# Mutating a nanobody against an acylphosphatase

The surface covered by this nanobody was a patch of β-strands and neighbouring loops on an acylphosphatase from Chloroflexota. It mixed exposed hydrophobic side chains with acidic and basic ones.

Target sequence: MPPKPGETVRVHVWVRGRVQGVGFRAHVEYYARRIGVSGWVRNVGRDMVEAVAQGTRDETQRFIEMVKQGPRASRVDESRIEWEEADGDLVDFSVRKSL

Starting nanobody: DVQLVESGGGSVQAGGSLRLSCAASGKTIRYYIMGWFRQAPGKEREGVAAGFSIFGSTYYADSVKGRFTVSLDNAENTVYLQMNSLKPEDTALYYCAAVLYDSSVGLRLEDYTYWGQGTQVTVSS

This is the structural model for those sequences.
Amino acid sequence: MPPKPGETVRVHVWVRGRVQGVGFRAHVEYYARRIGVSGWVRNVGRDMVEAVAQGTRDETQRFIEMVKQGPRASRVDESRIEWEEADGDLVDFSVRKSL
Amino acid sequence: DVQLVESGGGSVQAGGSLRLSCAASGKTIRYYIMGWFRQAPGKEREGVAAGFSIFGSTYYADSVKGRFTVSLDNAENTVYLQMNSLKPEDTALYYCAAVLYDSSVGLRLEDYTYWGQGTQVTVSS
């Protein structure tokens, strides 16, 4: 079910490609804080980055576009986006331990 | 650790169908490539099919393409192998296996970390 305008929403994003070793997590963390979303980012395996963001619909849409773009040195070959139930305990934006 | 338990094996006449299940516990299969392998009597274990749910990736041995379908159910934490148009040469002990996502992994058995005990499939003429 799509979220309503103005409601706090949660998005889960996976990207694969040349997305590790290129400053991807630092890039996501920096811009997530500027956008104002809470959440986290981490590496998964050798060529996937996983991120979660919570905020308004506009903020999370900007987050998605930023992640799909990635930093200059990256190449995003494939992405998956899922919308999820918001988590009231999610505060700040952090880099999490790789999986 | 990930524990894997296969089920759904049995005997069937050539041309028939079977559906194998592999229930996983310990970790969500979402981040794992889930593979099916088989070992016929007197032969080495070989890759059959594998899948990864996040990107919908699937891999099949040439001998089973078009006849077998792998699918993953994250809610049930279970991977399935639908086997159609079965042939006597499909007779084998079928194993479920898992490994944390890596884009270089396909059907090579040395890449897989966790293994089930196997379920027997017997196809008679």

Residues are numbered sequentially along each chain, not by an antibody scheme. All structures and outcomes came from computation rather than experiment. Each mutant was compared with its parent, the best design up to that point.

## 1. Arg30Lys and Leu100Ile

In CDR1, Arg30 lay against target Trp14 and formed a salt bridge with Glu82; in CDR3, Leu100 grazed target Leu99. The double mutant ranked higher and became the parent. Lys30 kept the Trp14 contact without the salt bridge, Ile100 met target Gly45, and binder Tyr101 and Asp102 gained contacts with target Arg46. A better-seated CDR3 may have helped, but neither mutation was tested alone.

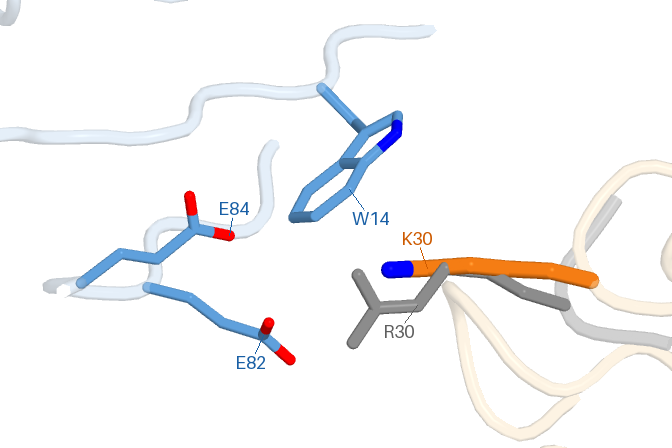
Arg30Lys near target Trp14, Glu82 and Glu84, with the old side chain gray, the new one orange and target residues blue. In every panel, a dashed line is a polar contact in that particular model; the text counts only contacts that most of the models share.

## 2. Tyr31Asn

Tyr31 rested on target Val44, Glu50 and Leu99, hydrogen-bonding to Glu50. Predicted affinity was higher with asparagine, which was carried forward. Asn31 retained these partners and added a hydrogen bond to target Trp14, while binder Lys30 formed salt bridges with target Glu82 and Glu84. The compact amide probably let CDR1 fit more closely.

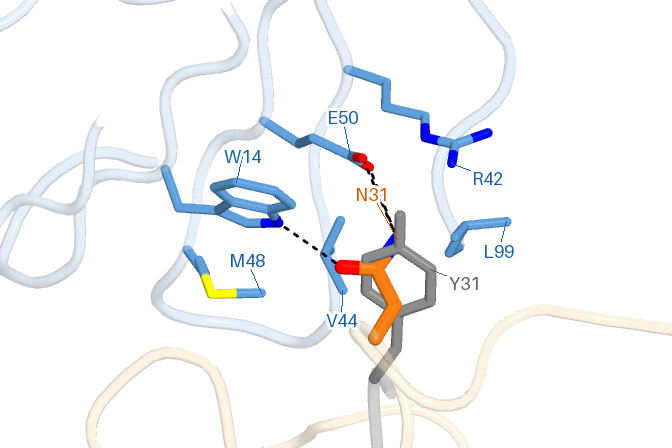
Tyr31Asn among target Trp14, Arg42, Val44, Met48, Glu50 and Leu99.

## 3. Ile100Phe

In the new parent, Ile100 touched target Leu99. The mutant was a much poorer predicted binder. Phe100 reached target Val44 as well as Leu99, but binder Asn31 lost Leu99, suggesting that the ring crowded its neighbour.

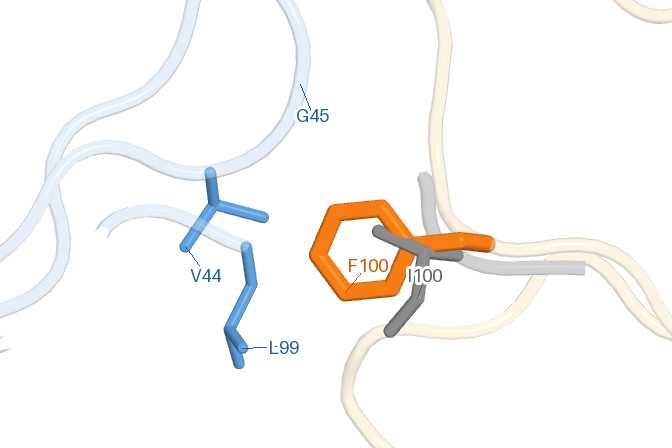
Ile100Phe beside target Val44, Gly45 and Leu99.

## 4. Ser103Pro

Ser103 of CDR3 made only glancing contact with target Arg46 and Asp47. The mutant ranked about level, and the parent was kept. Proline settled against both residues, apparently tolerated at this edge without adding any advantage.

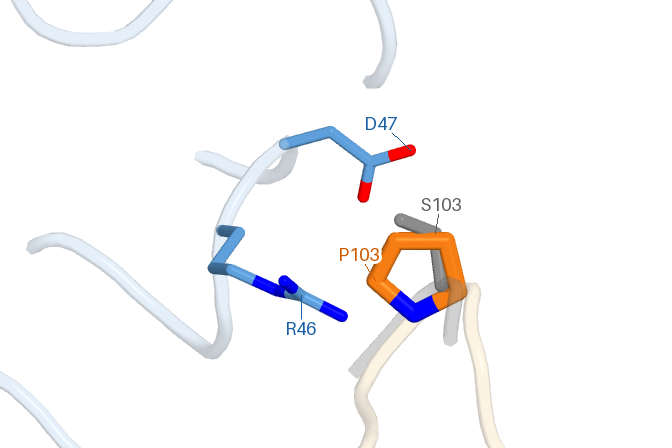
Ser103Pro beside target Arg46 and Asp47.

## 5. Phe52Val and Ser104Glu

Phe52 of CDR2 leaned on target Met48, and Ser104 brushed target Arg46. Predicted affinity was lower for this pair. Neither new residue held a consistent target contact, and binder Asp102 came near the likewise negative target Asp47. Lost hydrophobic contact or charge repulsion could each have contributed.

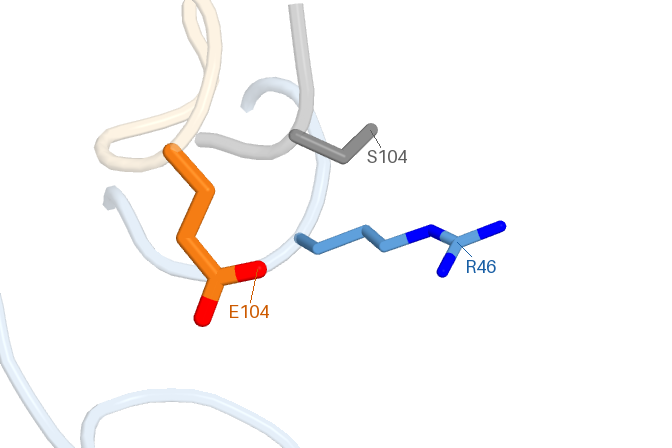
Ser104Glu near target Arg46.

## 6. Asn31Arg and Ile100Trp

Asn31 hydrogen-bonded to target Trp14 and Glu50 and, like Ile100, touched target Leu99. This mutant ranked far lower. Both new residues contacted Leu99, and Arg31 paired with Glu50, but it lost the Trp14 bond and approached the positive target Arg42. Repulsion and the combined bulk were plausible causes that could not be separated.

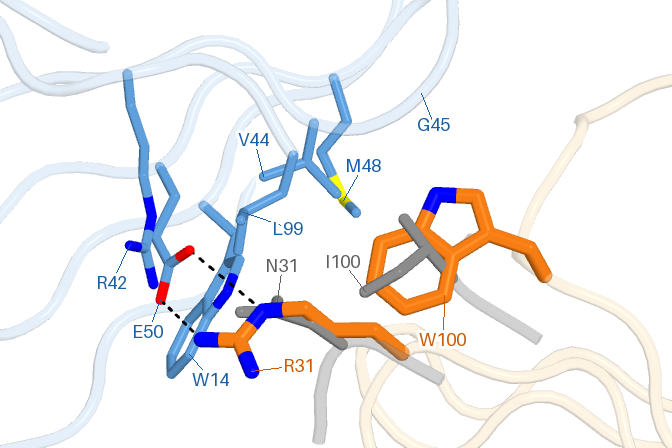
Asn31Arg and Ile100Trp among target Trp14, Arg42, Val44, Gly45, Met48, Glu50 and Leu99.

## 7. Ile54Trp

Ile54 of CDR2 sat against target Trp14 and Arg80, with a backbone hydrogen bond to Arg80. Tryptophan gave a much lower predicted affinity. It touched both residues and target Glu82, but the backbone bond disappeared, as did a bond from binder Tyr101 to target Arg16. The large indole probably displaced the loop.

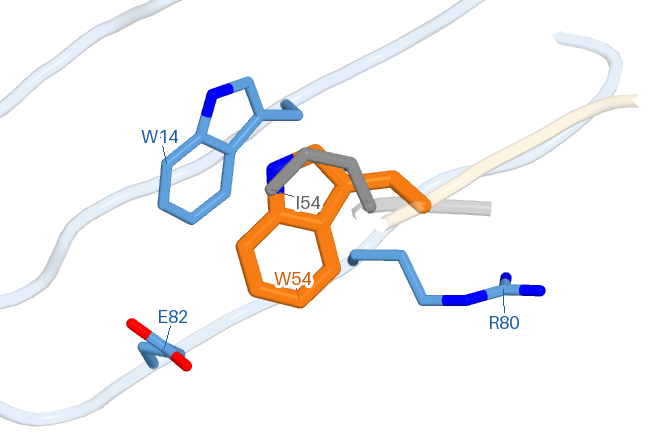
Ile54Trp beside target Trp14, Arg80 and Glu82.

## 8. Ser53Arg and Ile54Val

Ser53 skimmed target Arg80, next to the contacts of Ile54 with Trp14 and Arg80. Predicted affinity was essentially unchanged, so the parent stayed. Val54 preserved those contacts, including the backbone bond. Arg53 formed a salt bridge with target Glu82 but lay near Arg80, so attraction and repulsion may have cancelled.

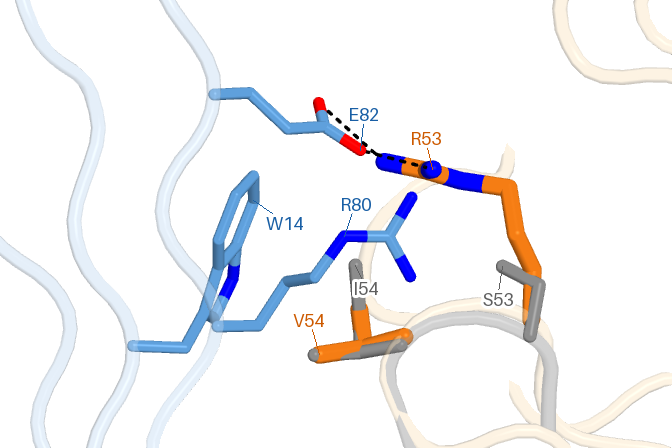
Ser53Arg and Ile54Val beside target Trp14, Arg80 and Glu82.

## 9. Ile54Asp and Phe55Glu

Ile54 covered target Trp14 and Arg80, while Phe55 spanned target Trp14, Val15, Arg16, Met48, Glu78 and Ser79. The mutant ranked far below the parent. It could not be placed reliably on the target, so no new contacts could be assigned. Despite the nearby arginines, carboxylates were probably poor substitutes for hydrophobic side chains.

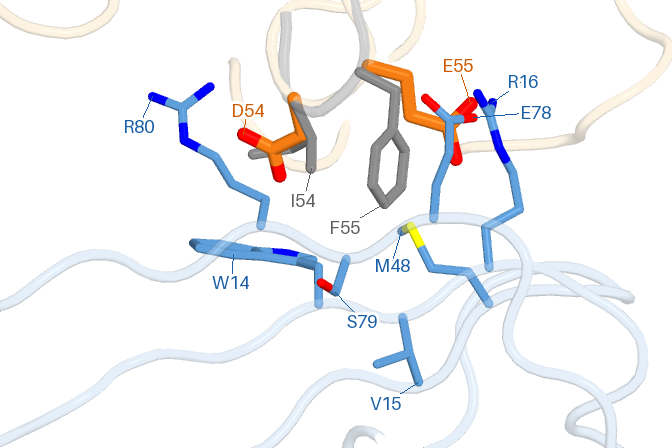
Ile54Asp and Phe55Glu laid onto the parent's pose, with target Trp14, Val15, Arg16, Met48, Glu78, Ser79 and Arg80.

## 10. Phe55Asp

Here only Phe55 changed, the ring that bridged the target strands bearing Trp14, Met48 and Glu78. The result was a much poorer predicted binder, again with an uncertain position on the target. This mutation alone was thus sufficient, suggesting that the ring served as an anchor that a small, charged group could not replace.

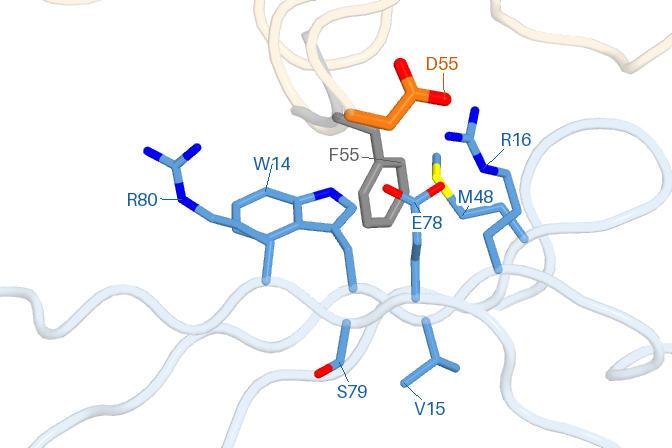
Phe55Asp laid onto the parent's pose, with target Trp14, Val15, Arg16, Met48, Glu78, Ser79 and Arg80.

## 11. Tyr101Glu

Tyr101 of CDR3 hydrogen-bonded to target Arg16 and Asp47 and lay over Val44, Asp47 and Met48. Predicted affinity fell sharply. Glu101 formed a salt bridge with Arg16 and still touched Met48, but lost Val44 and Asp47, while binder Asp102 neared Asp47. The ion pair apparently could not repay the loss of the ring.

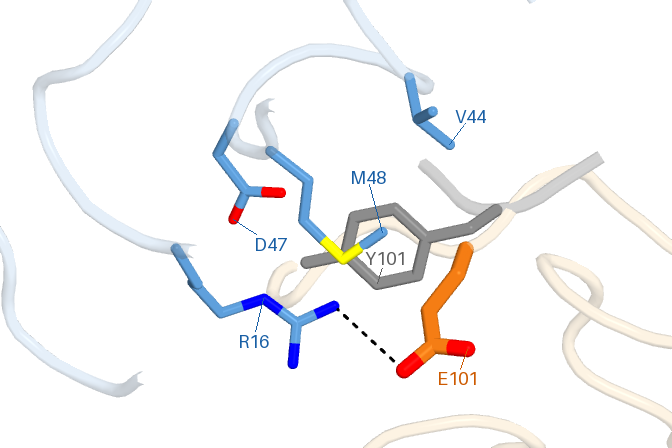
Tyr101Glu among target Arg16, Val44, Asp47 and Met48.

## 12. Tyr101Asn

The same tyrosine, with its contacts to target Arg16, Val44, Asp47 and Met48, was replaced by a neutral amide. This mutant ranked lower than the parent. Asn101 kept only Met48. Both substitutions pointed to a need for tyrosine's reach, and glutamate's larger penalty may have reflected its charge near Asp47.

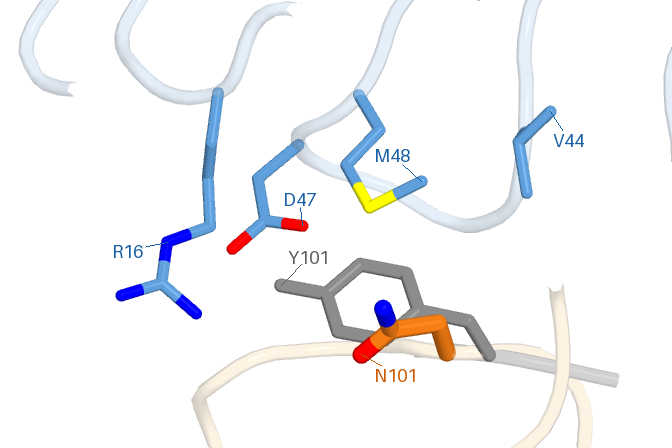
Tyr101Asn among target Arg16, Val44, Asp47 and Met48.

## 13. Ser57Tyr

Ser57 of CDR2 only just reached target Arg16. The mutant was a better predicted binder and became the parent. Tyr57 lay against target Arg16 and Glu78 and hydrogen-bonded to both, although binder Tyr101 gave up its bond to Arg16. A neutral ring with a hydroxyl that can both donate and accept probably suited this oppositely charged pair.

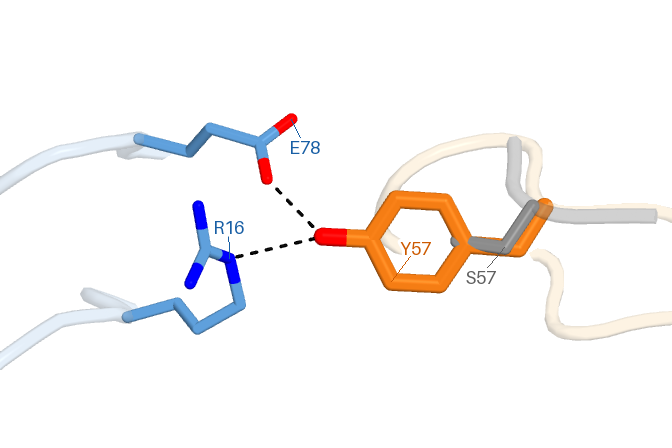
Ser57Tyr beside target Arg16 and Glu78.

## 14. Asn31Phe

Asn31 still hydrogen-bonded to target Trp14 and Glu50 and touched Val44 and Leu99. With phenylalanine, the design ranked far lower. Phe31 found no lasting contact, binder Tyr32 took over the hydrogen bonds, and binder Lys30 lost target Trp14, Glu82 and Glu84. CDR1 seemed to have shifted because the site could not accommodate a large ring lacking a polar group.

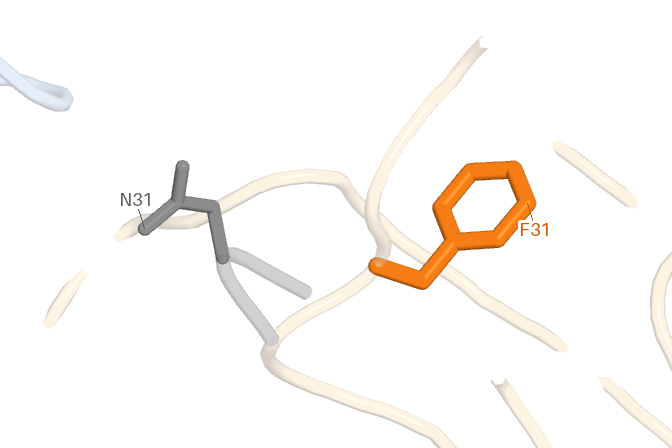
Asn31Phe with the parent laid onto the mutant's pose, where no target residue is close enough to be drawn.

## 15. Tyr57Lys

Tyr57 engaged target Arg16 and Glu78 through its ring and hydroxyl. Lysine lowered the predicted affinity. Lys57 formed a salt bridge with Glu78 but brought positive charge close to Arg16, and binder Tyr101 lost target Asp47. A cation probably satisfied one member of the pair at the other's expense.

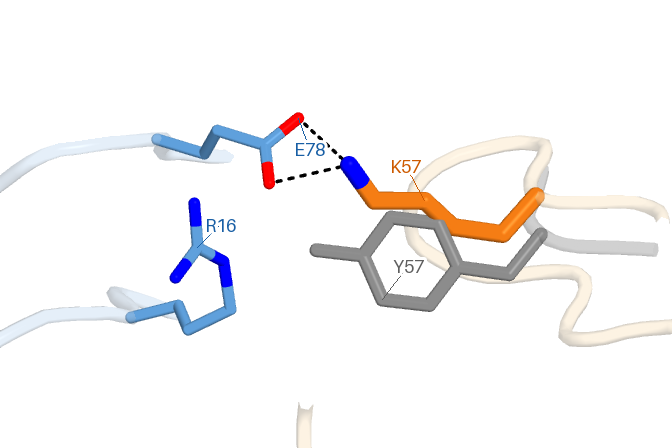
Tyr57Lys beside target Arg16 and Glu78.

## 16. Asn31Tyr and Tyr57Arg

Asn31 bonded to target Trp14 and Glu50, and Tyr57 to target Arg16 and Glu78. The double mutant was a far poorer predicted binder. Tyr31 hydrogen-bonded to target Arg42 and Glu50 but not Trp14, while Arg57, like lysine, paired with Glu78 close to Arg16. Both changes echoed earlier, less favorable residues, though their shares of the loss were unknown.

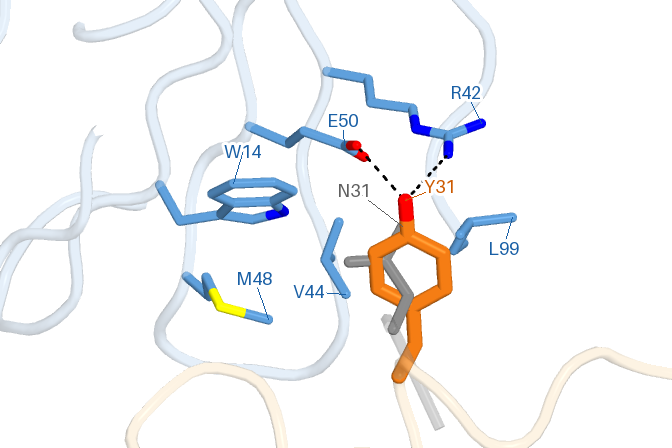
Asn31Tyr among target Trp14, Arg42, Val44, Met48, Glu50 and Leu99.

## What the target wants from a binder

The best design was mutant 13, which carried Arg30Lys, Tyr31Asn, Ser57Tyr and Leu100Ile. It ranked far higher than the starting nanobody, and its interface was predicted with confidence.

Final nanobody: DVQLVESGGGSVQAGGSLRLSCAASGKTIKNYIMGWFRQAPGKEREGVAAGFSIFGYTYYADSVKGRFTVSLDNAENTVYLQMNSLKPEDTALYYCAAVIYDSSVGLRLEDYTYWGQGTQVTVSS

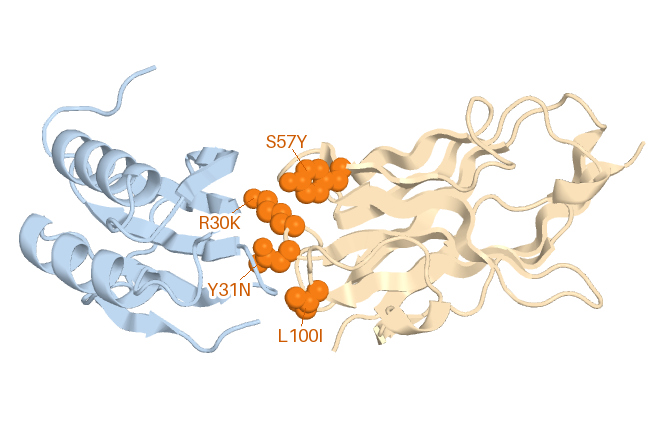
The final complex, with the target pale blue, the binder pale orange and side chains that differ from the start as orange spheres.

The predictions favored a hydrophobic centre, with binder Phe55 spread across the strands around target Trp14 and Met48, Phe52 against Met48, and a modest branched side chain at position 54. Around it, they favored neutral hydrogen-bonding residues: a compact Asn31 for target Trp14 and Glu50, Tyr57 for target Arg16 and Glu78, and Tyr101 for target Asp47 and Met48. At the rim, binder Lys30 paired with target Glu82 and Glu84, and binder Asp102 with target Arg46, although neither was tested alone. Position 103 tolerated proline.

The predictions disfavored large rings at binder positions 31, 54 and 100, acids in place of Phe55 or Tyr101, and a cation at position 57. On this mixed surface, new salt bridges brought no predicted gain when they cost an aromatic contact or placed like charges together.